Target, a DinB family protein from Ekhidna sp.: MIHKSAKDLLSQLDEIVDACQSDDFARPLEELSHATFGQHIRHTLEFFICLFDARNEGVINYDQRNHDTLIETDKKLARSVITSIIEFLDKNHDDFELTFEANYTEEEGKDSRMKSSFYRELAYNIEHAIHHMALLKVAVNQSLTYIQLPDNFGVASSTVRYREGSKTN

Starting design, a 78-residue minibinder: MKDLVEKLERVKEEYERKGYFPVTYTAPLYREIYERLEREINTVSEEELEELYEEVKEKFPFLADAVKELIKEILARR

A model of the two together, with the target as the first chain:
């Protein structure tokens, strides 16, 4: 089920947030173009939050998501946010319709609108998380080398199954 | 401090009325606790801190560990 894939990635994120020292969480890193480990965590988590908040309105627009800089500077808050996202996923299994809005222009009010669903957007959030996890892996390998990455960090569950079930190709 | 505990109750009631926990409240709620404890670092009693922690643990268990660590940090700075 797609929820398990999301929760597995979130648990991996929680593990490396736990391992990241507080002084390093908000430290600018050159390999991240002077962004921080915490900023990539916050960005990933805020997309999930934006999706969950869209439930009652039926419209999701990531360009209008809330931002909270404490998530990127306080690792204990970041871990609590991860926990709350996992809890939401544990309690909310049903799909539902959404309208996805995004502005692909430089002009305000030119949003494109298309049909989507909670499952479709959750799948998008999984890929978005994998993208940021690849960047975090670079940061760990170059600057935060004391962090031990879990096995298959940032690898989709379907890719793990393919690797384990088919090695002839 | 008592007004913060009463606000936790009101926020919990709003979450229950909406039928699910709106995850956007996690960071704003934590920020309010953080800012209140910073403001009252020299005047808040250990009894008030224990009451705050127990209310957070009961109403917002996902924040309990973060608030517990925050309280430890506040007490260490006195």
């Amino acid at each position: 089920m797609i929820h398990k894939s999301a929760k597995d990635l979130l648990s991996q994120l929680d593990e490396i947030v736990d391992a990241c020292q507080s002084d390093d969480f908000a430290r600018p890193l050159e390999e991240l173009s002077h962004a921080t480990f915490g900023q990539h965590i916050r960005h990933t988590l805020e997309f999930f939050i934006c999706l969950f908040d869209a439930r009652n309105e039926g419209v999701i627009n990531y360009d209008q998501r809330n931002h909270d800089t404490l998530i990127e500077t306080d690792k204990k808050l970041a871990r609590s946010v991860i926990t709350s996202i996992i809890e939401f996923l544990d309690k909310n299994h049903d799909d539902f319709e959404l309208t996805f809005e995004a502005n692909y222009t430089e002009e305000e009010g030119k949003d494109s609108r298309m049909k989507s669903s909670f499952y479709r957007e959750l799948a998008y959030n999984i890929e978005h998380a994998i993208h940021h996890m690849a960047l975090l892996k670079v940061a760990v390998n170059q600057s935060l080398t004391y962090i031990q990455l879990p096995d298959n960090f940032g690898v989709a569950s379907s890719t793990v199954r393919y690797r384990e079930g088919s090695k002839t190709n | 401090m008592k007004d913060l505990v009463e606000k936790l109750e009101r926020v919990k009631e709003e979450y229950e009325r909406k039928g699910y926990f709106p995850v956007t409240y996690t960071a704003p709620l934590y920020r309010e606790i953080y800012e209140r404890l910073e403001r009252e670092i020299n005047t808040v009693s250990e009894e008030e801190l224990e009451e705050l922690y127990e209310e957070v643990k009961e109403k917002f268990p996902f924040l309990a560990d973060a608030v517990k660590e925050l309280i430890k940090e506040i007490l260490a700075r006195r």

The site is a mostly helical face of the target, with a hydrophobic stretch (I49, F52, V81, F88) and polar residues including D68, D74, K76 and S80. The binder meets it with helices 2 and 4 and the loop before helix 2. Every structure and binding effect here is computed, not measured. Each round makes substitutions in the template, the best binder so far.

## Round 1: Y30→E

Binder Y30, in helix 2, packs against target L70, D74 and L77 and hydrogen-bonds to D74. From what the model says, Y30→E likely diminishes binding greatly. No reliable pose emerges. Glutamate probably both removes the ring's packing and brings a negative charge too close to D74.

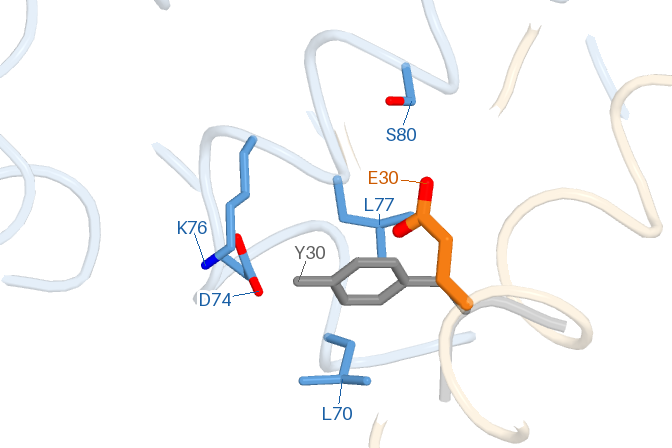
Y30→E on the earlier pose near target L70, D74 and L77, with the old side chain gray, the new one orange and target residues blue. In every panel, a dashed line is a polar contact in that particular model; the text follows the consensus of the predictions, so the two can differ.

## Round 2: K12→A and P22→V

Neither binder K12 (helix 1) nor P22 (helix 2) touches the target consistently. With both substitutions in place, the binder is predicted to roughly match the template. A12 stays clear, V22 grazes target S84, and binder V23 picks up target I85. Both positions seem peripheral, and the template stays.

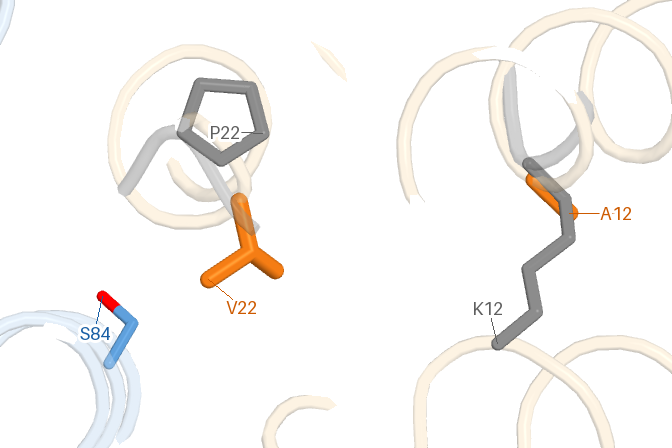
P22→V and K12→A, with the old binder laid onto the new pose and target S84 drawn.

## Round 3: V23→R

Binder V23, in helix 2, rests against target I49, F52 and S84. Model output for V23→R: severely impaired binding. The complex cannot be placed with confidence, plausibly because a long, charged side chain fits badly into this tight, largely hydrophobic spot.

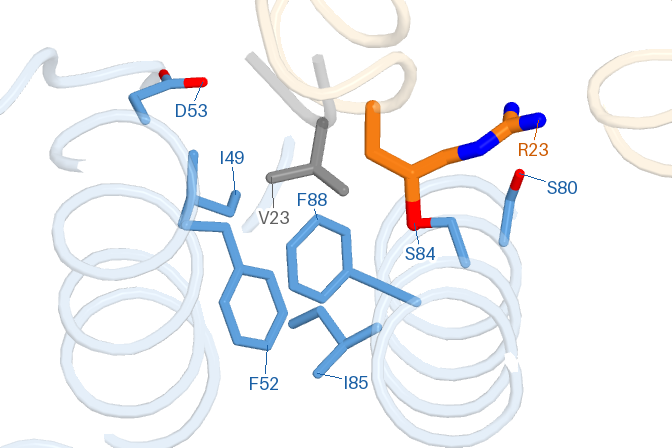
V23→R near target I49, F52, S84 and I85.

## Round 4: A66→F

Binder A66, in helix 4, lies against target K76. Given A66→F, the model would expect much weaker binding. There is no dependable pose to inspect, but a gap filled by a methyl group may have no room for a ring.

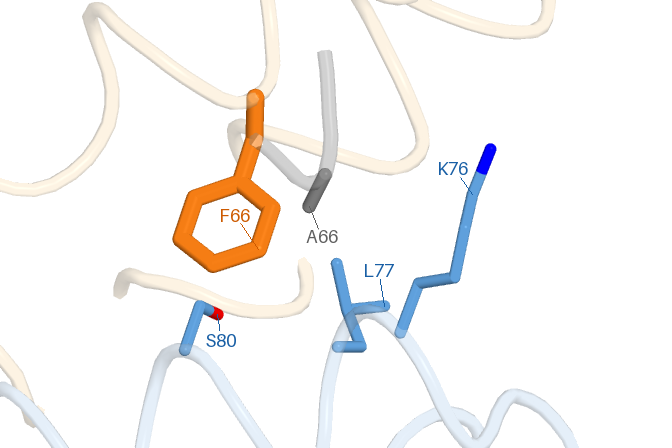
A66→F beside target K76, L77 and S80.

## Round 5: L63→K and A66→S

In helix 4, binder L63 only brushes target S80, while A66 contacts target K76. The model says this pair likely weakens binding sharply. The pose is again uncertain, and this round alone cannot separate the effect of the new charge from that of the new hydroxyl.

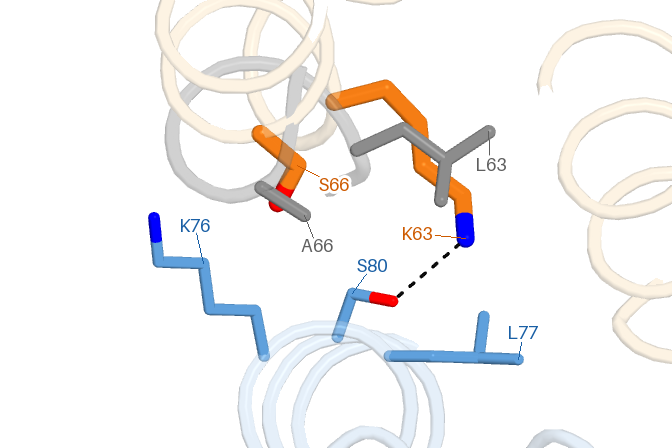
L63→K and A66→S near target K76, L77 and S80.

## Round 6: Y30→F

This substitution removes just the hydroxyl from binder Y30, which bonds to target D74 while the residue packs against L70, D74 and L77. With Y30→F in place, the binder is predicted to underperform the template. F30 still meets D74 and L77 but loses L70 and the hydrogen bond. The ring alone apparently does only part of the job.

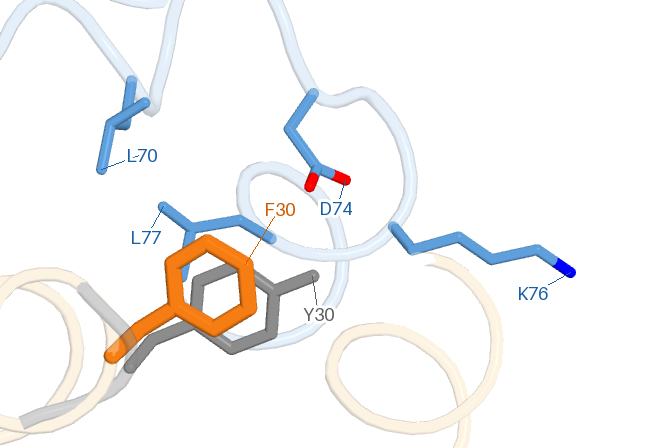
Y30→F among target L70, D74, K76 and L77.

## Round 7: A66→Q

Here binder A66, next to target K76, becomes longer and polar. Model output for A66→Q: heavily impaired binding. Q66 packs against target K76 and S80 and hydrogen-bonds to S80, and binder Y20 and F21 gain target D53 and F88. However, binder V23, T26 and F62 lose target I49, V81 and T83, respectively. The longer side chain seems to shift the whole binder, costing more than its hydrogen bond returns.

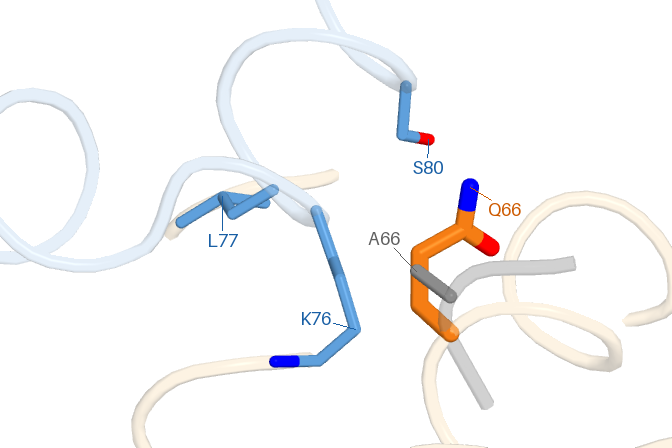
A66→Q beside target K76, L77 and S80.

## Round 8: A66→S

Binder A66, against target K76, now gains only a hydroxyl. Given A66→S, the model would expect improved binding. S66 keeps K76 and hydrogen-bonds to target S80, while the binder's own L70 and E73 gain packing against K76. Serine apparently reaches the same partner as glutamine without crowding the interface. This also points to L63→K as the likely problem in round 5. A66→S enters the template.

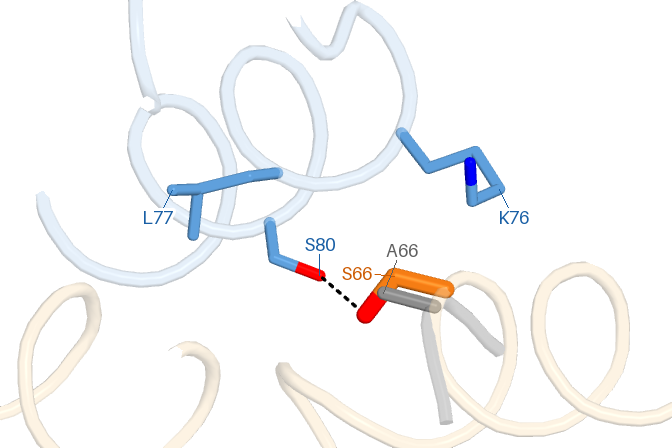
A66→S beside target K76, L77 and S80.

## Round 9: L63→F

Binder L63 makes only glancing contact with target S80. From what the model says, L63→F likely reduces binding drastically. F63 packs against S80, so the contacts do not explain the loss. Since lysine also seems to fit poorly, leucine may be needed for the binder's own helix packing.

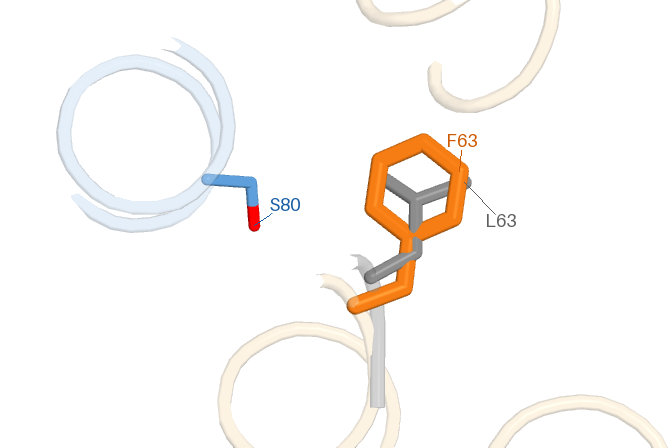
L63→F next to target S80.

## Round 10: E69→L

Binder E69, in helix 4, leans on target K76. With E69→L in place, the binder is expected to perform about as well as the template. L69 also packs against K76, while binder T24 loses its packing against target D53. The charge at 69 appears dispensable, perhaps because either residue can cover the lysine's carbon chain. The template keeps E69.

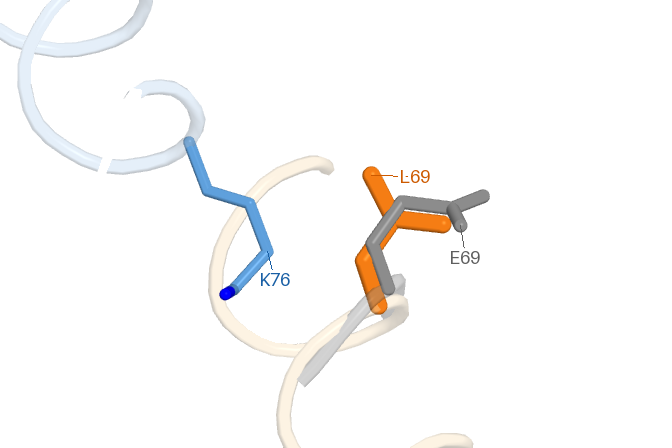
E69→L next to target K76.

## Round 11: R31→Y and S66→E

Binder R31, in helix 2, forms a salt bridge with target D68 and touches target L70. Binder S66 contacts target K76 and bonds to S80. Model output for the pair: greatly impaired binding. No trustworthy pose is found. Tyrosine cannot form the salt bridge, and glutamate is probably too long for position 66, but either or both could be responsible.

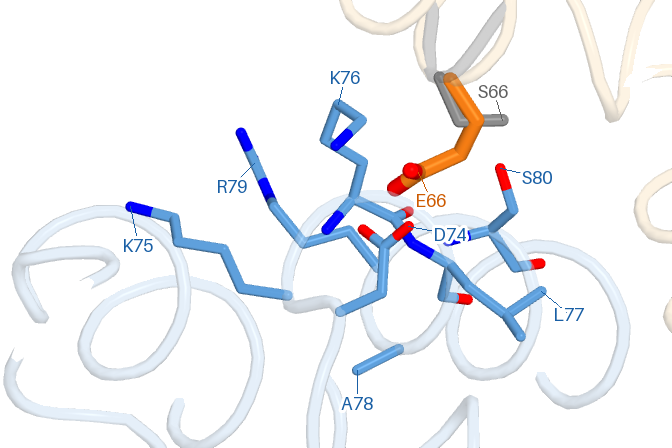
S66→E on the earlier pose, near target K76, L77 and S80.

## Round 12: Y30→F

The template now carries S66, and its Y30 still bonds to target D74 and packs against L70, D74 and L77. Given Y30→F here, the model would expect far weaker binding. This time no convincing pose forms. The contacts do not say why the penalty exceeds that of round 6, but both rounds suggest that the hydroxyl matters.

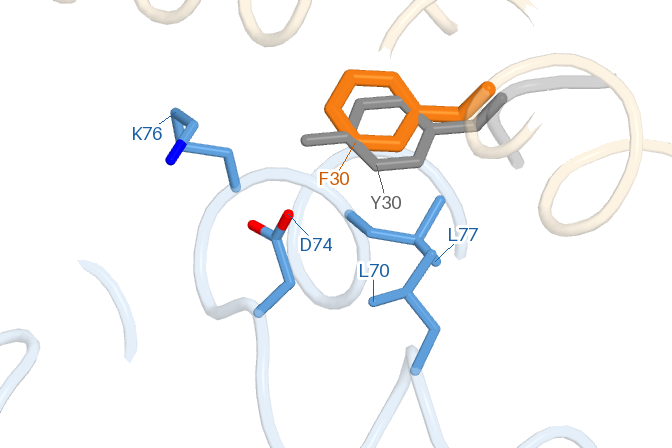
Y30→F among target L70, D74, K76 and L77.

## Round 13: F21→P

Binder F21, in the loop before helix 2, has no lasting contact with the target. From what the model says, F21→P likely enhances binding. P21 packs against target F88. Binder K18 gains a backbone hydrogen bond to target N56, and Y20 packs against target D53 and bonds to E57, although binder F62 loses target T83 and S84. Proline restricts the backbone and may hold the loop in a shape that suits this edge of the site. F21→P is carried forward.

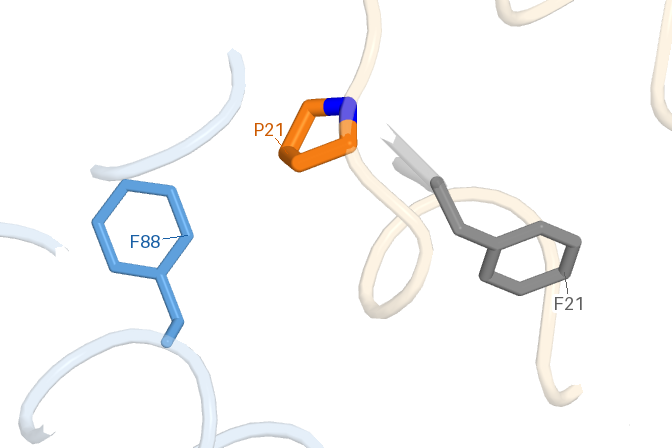
F21→P next to target F88.

## Round 14: P22→V and V23→A

Binder P22 still lacks a consistent contact, and V23 now sits against target F52, S84, I85 and F88. With both substitutions in place, the binder is predicted to outperform the template. V22 skims S84, and A23 keeps F52, S84 and I85 but gives up F88. A smaller residue at 23 may let the helix settle more comfortably, or valine may suit the position after the new proline. Neither substitution is tested alone, and both join the template.

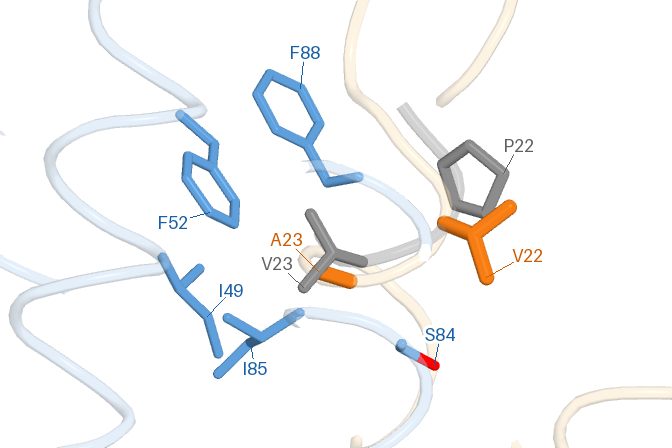
P22→V and V23→A near target F52, S84, I85 and F88.

## Round 15: A23→F

Binder A23 nestles against target F52, S84 and I85. Model output for A23→F: strongly impaired binding. F23 keeps those partners and adds target I49 and F88, but the hydrogen bonds from binder K18 to target N56 and from Y20 to target E57 disappear. The ring probably wedges the neighboring loop away, so even a hydrophobic residue can be too large for a hydrophobic patch. The template keeps A23.

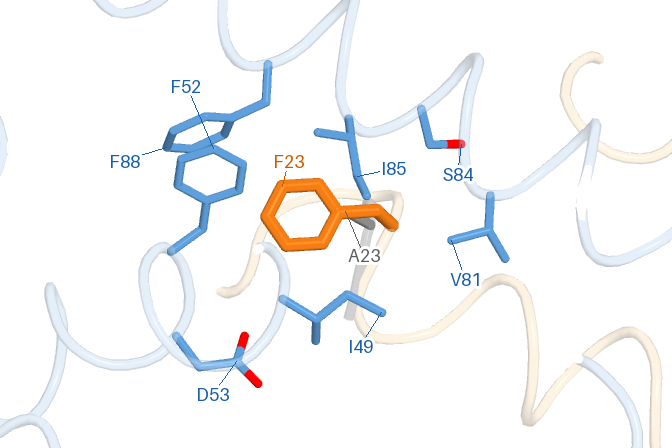
A23→F among target I49, F52, S84, I85 and F88.

## What the target wants

The best design comes from round 14 and carries F21→P, P22→V, V23→A and A66→S. Its interface is modelled with confidence, and it is predicted to bind far better than the start.

Final design: MKDLVEKLERVKEEYERKGYPVATYTAPLYREIYERLEREINTVSEEELEELYEEVKEKFPFLADSVKELIKEILARR

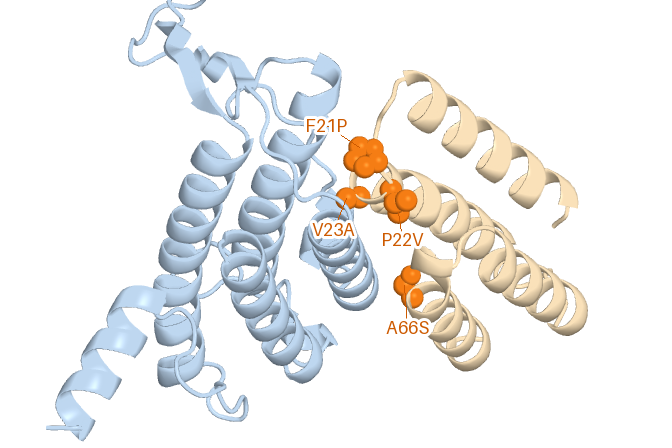
The final complex, with the target pale blue, the binder pale orange and side chains that differ from the start as orange spheres.

The predictions favor tyrosine at binder position 30, with its ring against target L70 and L77 and its hydroxyl bonded to D74. They favor small residues where the helices approach closely: alanine at 23 (alongside V22) against target F52, S84 and I85, and serine at 66 bonding to target S80. Proline at 21 is preferred against target F88, accompanied by hydrogen bonds from binder K18 and Y20 to target N56 and E57.

The modelled interface also includes salt bridges from binder R31 to target D68 and from binder E73 to target K76, though neither is tested in isolation. Position 69 accepts glutamate or leucine. The predictions argue against long or bulky side chains at 23 and 66, against losing the hydroxyl at 30, and against replacing L63 with lysine or phenylalanine, even when the replacement makes new contacts.